# Editing a minibinder against a bacterial cupin

The target is a bacterial Cupin 2 conserved barrel domain-containing protein.

Target sequence: MSAHMSVFAPRTYKKGHRHGPGRAILIPKGEGYSLMWKEGEEKVVVRWQEGSMFVPPNRWFHQHFNVGAEPARYLAIHPPIQLNGYTEKVVNKNDQVEYVDEDPSIRAMFESELGQRGLKTLMPDEVYTDPDFAWR

Starting binder: QLEKELDQLVDLSKDFLKDPEISEDEKSALMDVLDKLAGGASEDEMEEALKDFLSKIMSSKKADKYMDMIMAIIYVFQIVGINKPILINVNRR

Predicted structure:
Amino acid sequence: MSAHMSVFAPRTYKKGHRHGPGRAILIPKGEGYSLMWKEGEEKVVVRWQEGSMFVPPNRWFHQHFNVGAEPARYLAIHPPIQLNGYTEKVVNKNDQVEYVDEDPSIRAMFESELGQRGLKTLMPDEVYTDPDFAWR
Amino acid sequence: QLEKELDQLVDLSKDFLKDPEISEDEKSALMDVLDKLAGGASEDEMEEALKDFLSKIMSSKKADKYMDMIMAIIYVFQIVGINKPILINVNRR
């Protein structure tokens, strides 16, 4: 079984992407939400917290948002290798949404969610204007 | 292709079904999932069975031992037709 633990910086969000089936996300620590959508359709909001497990549908875009003041952790688990090897690869540019290209409502919702909690975003302004922006 | 994945799922489930530390309730929840995967169930029936099983097994201390089985179940469910997000909240004790 292959699994990857990630640290999720507070008051930030990751780029949207899609991949094949059989991946689940567990949240050992933190709270936030995810947007999940089929291309061209309305985004579904999935709210998660410590102890949540959620599963994005096969080939839907999904995007994860930390609205907390503290780092979150999430654990990505994929299916056994003998079943299928396609589930984790971002194989071309159409399977990832760059911050400069995302629907503006995504940023607007994130900032609203933080504002309701009395928090300000930690997303650098450059993520929205620099198509070559890279974290770190 | 699906037939092979179901065969692998059955093989992965054998140790779980024989494990004396797994409750009958957990074994029954797995059997319900396997029945629904074998065919004839609606998407809502499949989702309900999957959520019930995941809620039970993911709160168990045995979840790590059987994670390959759990993830194979999720994979097969996504191939056979659950086309919506799944969310459960695991009670850690």
């Amino acid at each position: 079984m292959s699994a990857h633990m990630s640290v999720f910086a507070p008051r930030t969000y990751k780029k949207g992407h899609r991949h094949g089936p059989g991946r689940a996300i567990l949240i050992p620590k933190g709270e936030g939400y995810s947007l999940m959508w089929k291309e061209g359709e309305e985004k579904v909001v999935v709210r998660w917290q410590e102890g949540s497990m959620f599963v994005p549908p096969n080939r839907w875009f999904h995007q994860h948002f930390n609205v907390g003041a503290e780092p979150a952790r999430y654990l990505a688990i994929h299916p056994p290798i003998q079943l299928n090897g396609y589930t984790e690869k971002v194989v071309n540019k159409n399977d990832q949404v760059e911050y400069v290209d995302e629907d503006p409502s995504i940023r607007a919702m994130f900032e609203s969610e933080l504002g309701q909690r009395g928090l300000k975003t930690l997303m650098p302004d450059e993520v929205y204007t620099d198509p070559d922006f890279a974290w770190r | 292709q699906l037939e092979k994945e179901l065969d692998q799922l059955v093989d992965l489930s054998k140790d779980f079904l024989k494990d004396p530390e797994i409750s009958e309730d957990e074994k029954s929840a797995l059997m319900d999932v396997l029945d629904k995967l074998a065919g004839g169930a609606s998407e809502d029936e499949m989702e309900e069975a999957l959520k019930d099983f995941l809620s039970k097994i993911m709160s168990s201390k045995k979840a790590d031992k059987y994670m390959d089985m759990i993830m194979a179940i999720i994979y097969v469910f996504q191939i056979v037709g659950i086309n919506k997000p799944i969310l459960i909240n695991v009670n850690r004790r």

All structures and binding effects here are predictions from modelled interfaces, not measurements.

## M71Q + Y75H

How does M71Q + Y75H change binding to the target?

Result: It sharply erodes predicted binding, so the starting design remains the running best.

In the binder's fourth helix, M71 lies against target R23, A24, I77 and H78. Glutamine hydrogen-bonds to the backbone of target G22 and A24 instead. Binder Y75 covers target P21, G22, P79 and L83, while histidine keeps only P21. The new bonds may not repay the cost of burying polar groups.

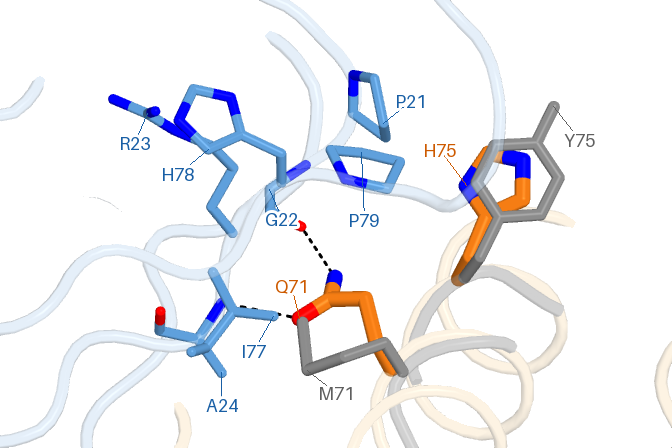
M71Q + Y75H near target P21, G22, A24 and I77, with old side chains gray, new ones orange and target residues blue. Here and below, any dashes link polar atoms that lie close in one sampled model; the text goes by what most predictions agree on, which may be fewer bonds.

## M67S + M71A

What does M67S + M71A do to the interaction?

Result: It tightens the modelled interaction, and both edits carry forward.

Two methionines in the fourth helix shrink. S67 keeps target I77 and swaps M1 for S2, while A71 touches only target P79. Binder I70 now reaches target I77, and binder L54 reaches target M53. Less bulk may let the helix settle more comfortably.

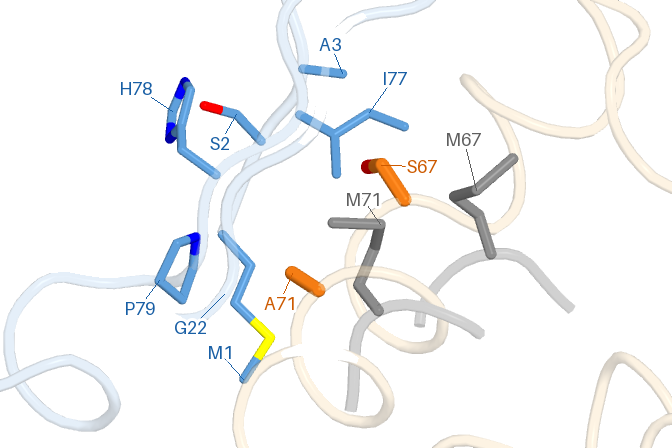
M67S + M71A beside target M1, S2, I77 and P79.

## D68F + Q78W + I86F

Can the D68F + Q78W + I86F variant out-bind the running best?

Result: No, it is predicted to fall far short.

The model cannot place this variant reliably. Binder D68 only grazes the target, but binder Q78 hydrogen-bonds to the backbone of target G22 and P56, and I86, in the binder's strand, pairs with target V55. Large rings may crowd these sites, and tryptophan lacks glutamine's amide.

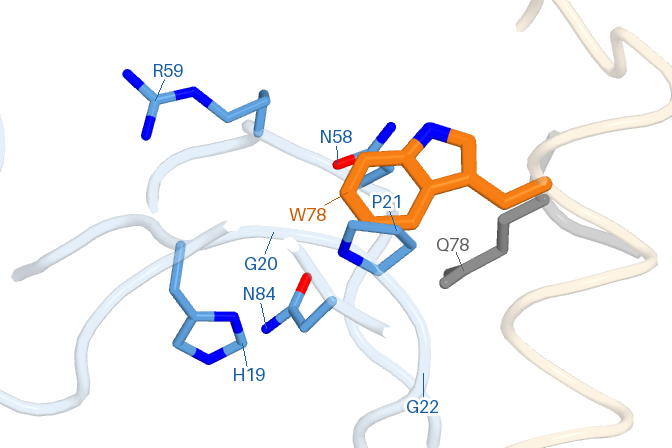
Q78W, laid onto the earlier design's pose, near target P21, G22 and N58.

## N83T + P85Q + I86V

True or false: would N83T + P85Q + I86V outperform the running best?

Result: False, it is expected to underperform badly.

No dependable bound arrangement emerges. In the loop before the binder's strand, N83 bonds to the backbone of target N58, and P85 nestles among target M36, V44, P57 and W60. Flexible, polar glutamine seems ill suited to that hydrophobic pocket, though the other edits, including the shortened side chain against target V55, could contribute.

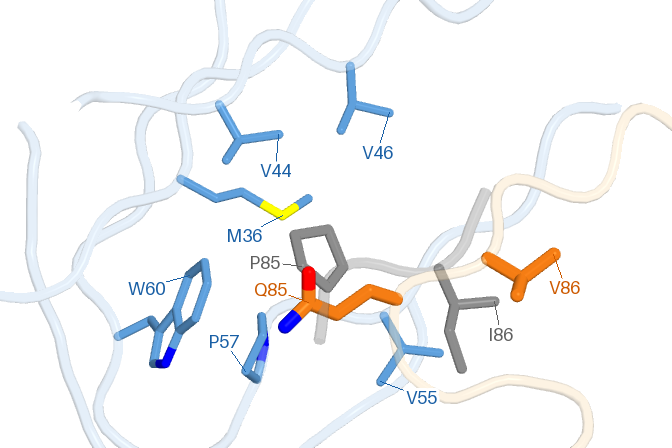
P85Q + I86V among target M36, V44, V55, P57 and W60.

## L54Q + M58Y

Does L54Q + M58Y gain or lose affinity?

Result: It loses a great deal of predicted affinity.

In the binder's third helix, L54 and M58 cover target M53, and M58 also meets target L26 and S52. The variant's placement is uncertain, but a polar amide and a bulky ring plausibly fit this greasy patch less well.

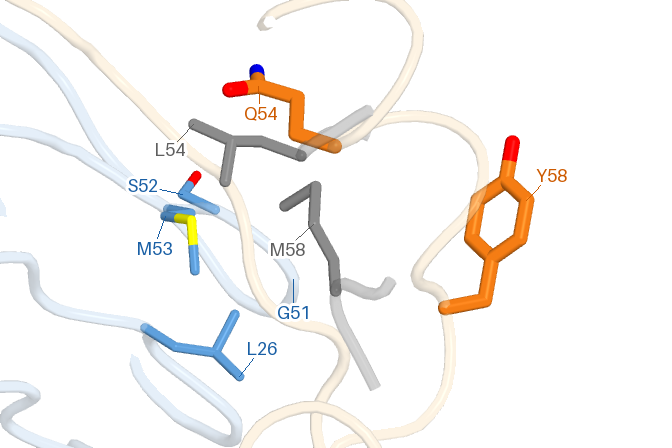
L54Q + M58Y, laid onto the earlier design's pose, by target L26, S52 and M53.

## L54I + N83Q

How does L54I + N83Q change binding?

Result: It erodes computed binding.

Binder I54 still touches target M53. Binder Q83, however, loses asparagine's bond to the backbone of target N58 and only brushes P57 and W60. Its extra carbon may put the amide out of position.

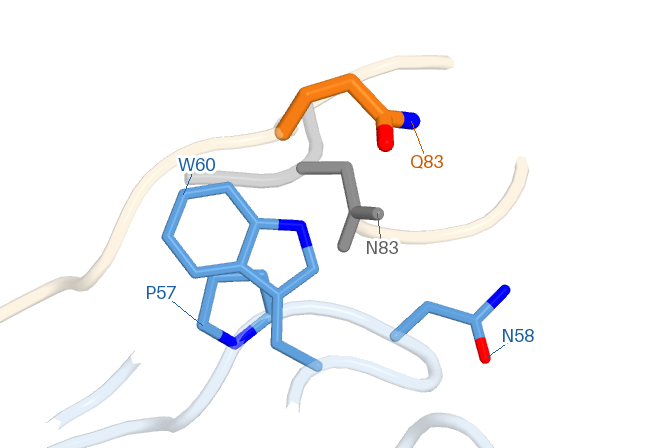
N83Q near target P57, N58 and W60.

## A71I + Q78R + P85A

What does A71I + Q78R + P85A do to the interaction?

Result: It greatly loosens the predicted interaction.

The modelled complex is unreliable, leaving several suspects. Isoleucine adds bulk by target P79, arginine replaces the amide bonded to target G22 and P56, and alanine offers less to fill the pocket by target W60.

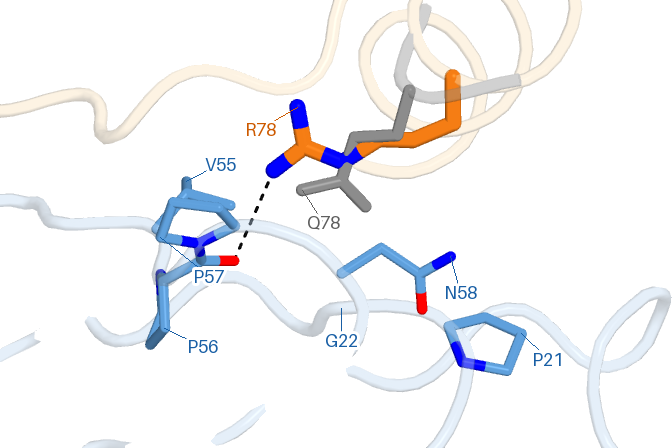
Q78R near target P21, G22, P56 and N58.

## D64E + Y75A

Can D64E + Y75A out-bind the running best?

Result: No, it ties in the predictions and is set aside.

Binder loop residue E64 leans on target L75, which aspartate only skims. Binder A75 keeps target P21 but drops tyrosine's contact with target N84 and its bond to the backbone of target L83. New bonds from binder S67 and D68 to target S2 may compensate.

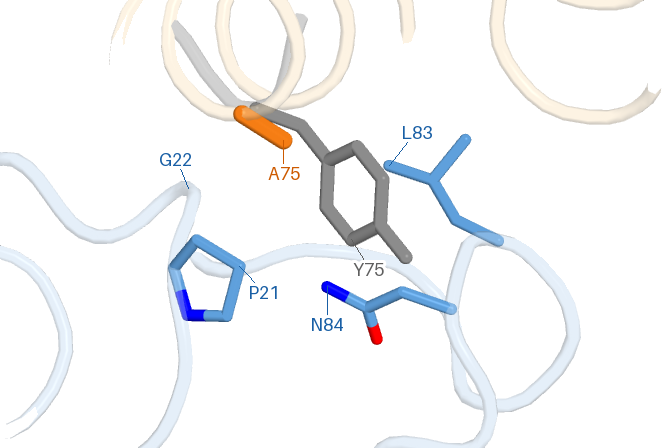
Y75A beside target P21, L83 and N84.

## A63V + S67M

True or false: would A63V + S67M outperform the running best?

Result: False, the two are expected to tie, and neither edit is kept.

Binder V63, in a loop, meets target L26 just as binder M58 loses it. The restored binder M67 lies against target A3, L75 and I77. Position 67 apparently need not be small.

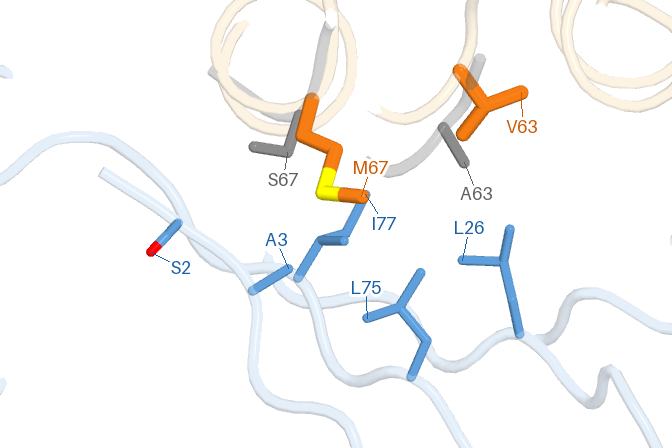
A63V + S67M near target A3, L26, L75 and I77.

## N83K + K84R

Does N83K + K84R gain or lose affinity?

Result: It loses predicted affinity by a wide margin.

Both new binder loop residues merely graze target P57 and W60, and the bond from binder N83 to target N58 disappears. Binder K84 contributed little contact beforehand. Lysine at 83 may be too long, and its charge may be unwelcome near target K38.

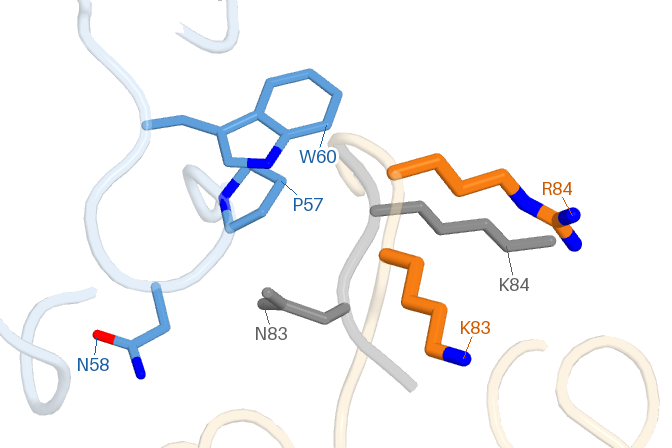
N83K + K84R by target P57, N58 and W60.

## L12E + D64V

How does L12E + D64V change binding?

Result: It leaves modelled binding about as is, and the running best stands.

Position 12, in the binder's first helix, makes no lasting target contact either way. Binder V64 rests on target L75, but as with glutamate there, the closer contact brings no evident benefit.

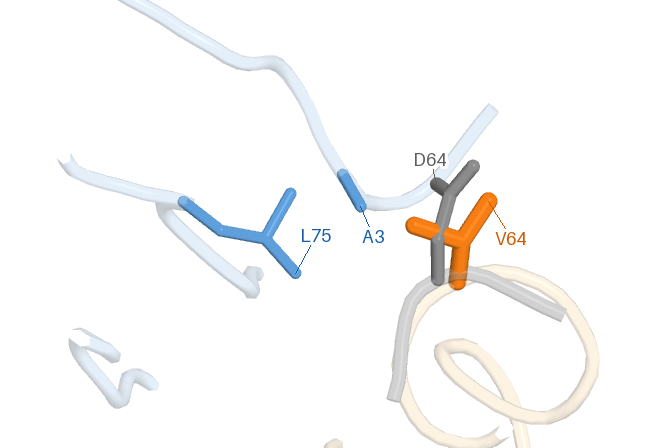
D64V near target A3 and L75.

## L12Q + A71D + L87F

What does L12Q + A71D + L87F do to the interaction?

Result: It severely loosens the predicted interaction.

The variant finds no convincing position on the target. Binder L12 is away from the interface, so likelier causes are a buried charge by target P79 or an oversized ring where binder L87 meets target V46.

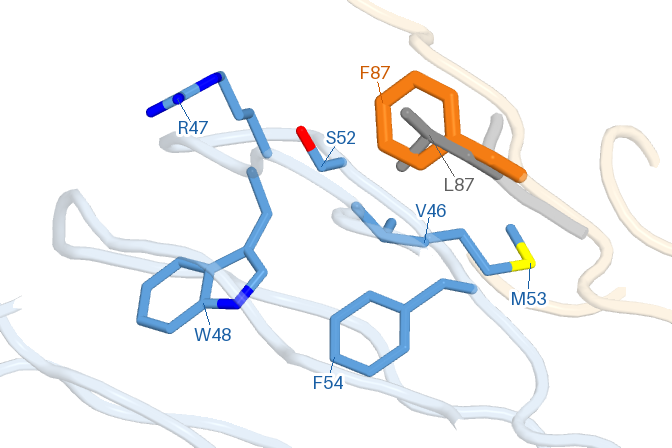
L87F near target V46, R47 and F54.

## D68G + N83D + R92I

Can D68G + N83D + R92I out-bind the running best?

Result: Yes, it is predicted to, and all three edits carry forward.

Binder D83 gives up the bond to target N58 but forms a salt bridge with target K38 and a hydrogen bond to W60. Near the binder's tail, I92 settles against target P28, E50 and G51, where arginine had no stable contact. Binder G68 stays peripheral. Charge pairing and added burial could both help.

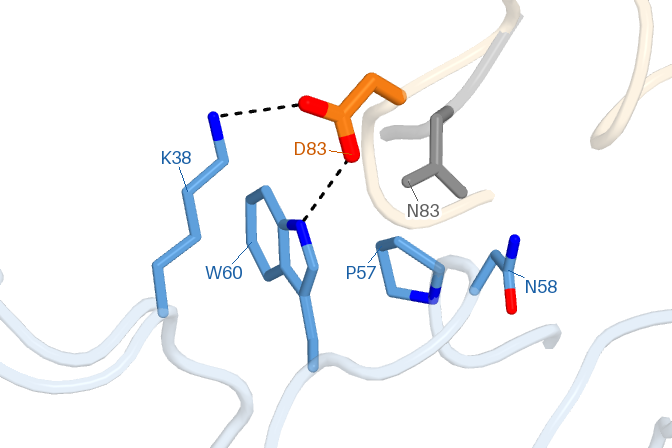
N83D among target K38, P57, N58 and W60.

## A72L + I82L

True or false: would A72L + I82L outperform the running best?

Result: True, it is expected to, and it becomes the running best.

Binder L72 reaches from the fourth helix to target L83, a hydrophobic contact alanine does not make. Binder loop position 82 stays clear of the target, while binder I79 gains target P21. L72 offers the more direct explanation, though it is not tested alone.

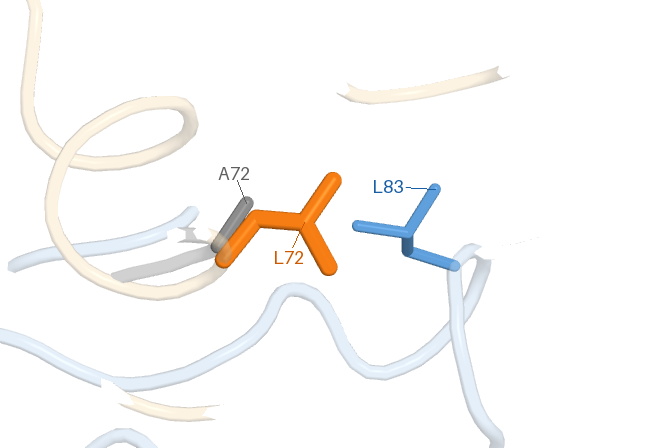
A72L beside target L83.

## A71Y + Y75M

Does A71Y + Y75M gain or lose affinity?

Result: Its computed affinity drops steeply.

Binder Y71 keeps target P79 but loses H78. Binder M75 keeps target P21 but loses the hydrogen bond that Y75 now makes to target Y86. Neighbouring helix contacts with target I77 and G22 also vanish, suggesting that the ring at 71 displaces the helix.

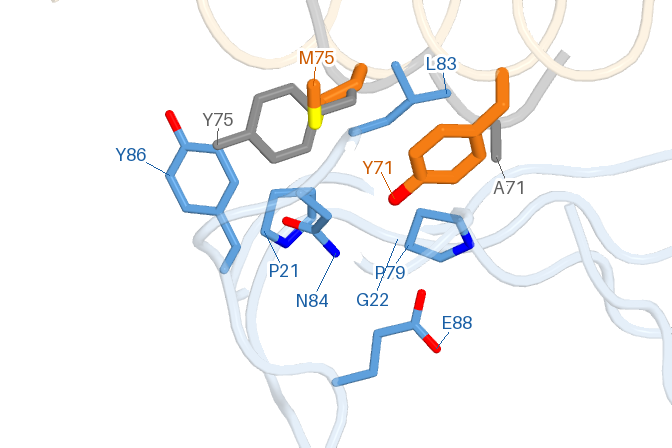
A71Y + Y75M near target P21, P79 and Y86.

## S67D + L87V

How does S67D + L87V change binding?

Result: It erodes predicted binding.

Binder D67 keeps target S2 and I77 and adds A3, while binder V87 still meets target V46. Binder I92 loses target E50. The contacts explain little, though a charge against target I77 or thinner coverage of V46 could be costly.

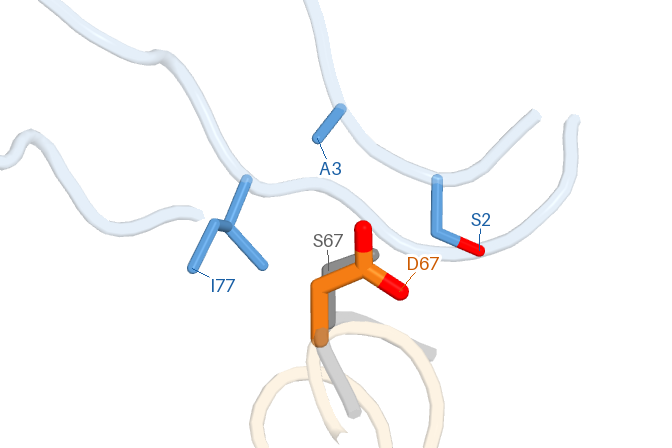
S67D beside target S2, A3 and I77.

## Y75M + L87V + I88V

What does Y75M + L87V + I88V do to the interaction?

Result: It loosens the modelled interaction.

Binder M75 touches target P21, P79 and Y86 but lacks tyrosine's hydrogen bond. In the binder's strand, V87 keeps target V46, and V88 keeps its backbone pairing with target M53. The lost bond or the smaller strand residues may be responsible.

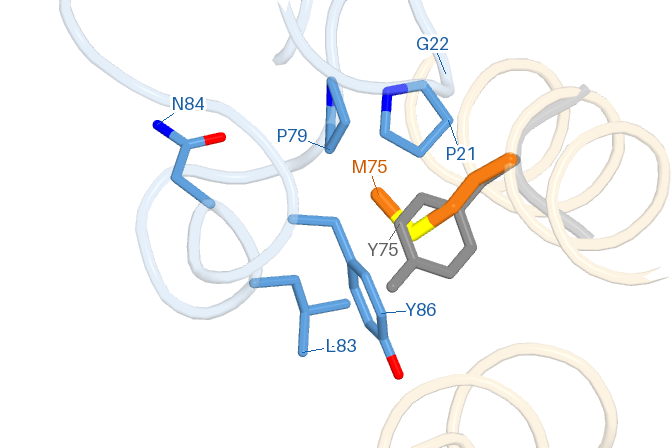
Y75M near target P21, P79 and Y86.

## Q78L + I88V + V90I

Can Q78L + I88V + V90I out-bind the running best?

Result: No, it is predicted to fall far short.

No trustworthy complex is modelled. Binder positions 88 and 90 pair with target M53 and G51 through backbone atoms, which these edits retain. Leucine at 78 cannot hydrogen-bond to target G22 and P56, making it the leading suspect.

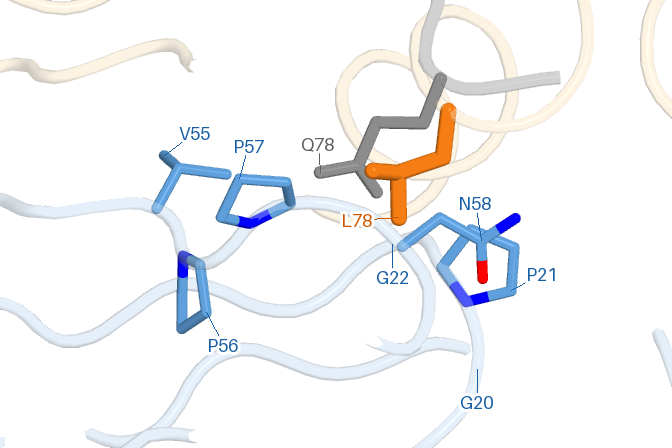
Q78L, laid onto the earlier design's pose, near target P21, G22 and P56.

## What this target wants

The best design carries M67S + D68G + M71A + A72L + I82L + N83D + R92I. It has a confidently modelled interface and is predicted to bind far better than the start.

Final binder: QLEKELDQLVDLSKDFLKDPEISEDEKSALMDVLDKLAGGASEDEMEEALKDFLSKIMSSKKADKYSGMIALIIYVFQIVGLDKPILINVNIR

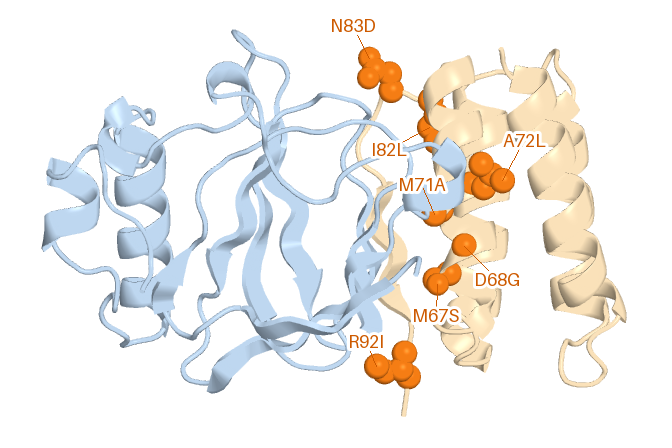
The final complex, with the target pale blue, the binder pale orange and side chains that differ from the start as orange spheres.

The predictions favor a binder strand whose positions 86, 88 and 90 pair with target V55, M53 and G51, with binder L87 against target V46. Before that strand, they favor proline at 85 in the pocket by target W60 and a short, acidic residue at 83 facing target K38. After it, hydrophobic I92 suits target P28.

On the binder's helices, they favor glutamine at 78 to bond with the target backbone, alanine at 71, and hydrophobic residues at 54 and 58 over target M53 and at 72 against target L83. Binder Y75 is worth keeping for its bond to target Y86, although an earlier candidate ties without it. Binder positions 12 and 64 appear tolerant.

They disfavor candidates that replace binder Q78 or P85, enlarge A71, put long side chains at 83, or push charges and new rings into hydrophobic contacts. Because every candidate combines edits, these preferences for individual positions remain inferences.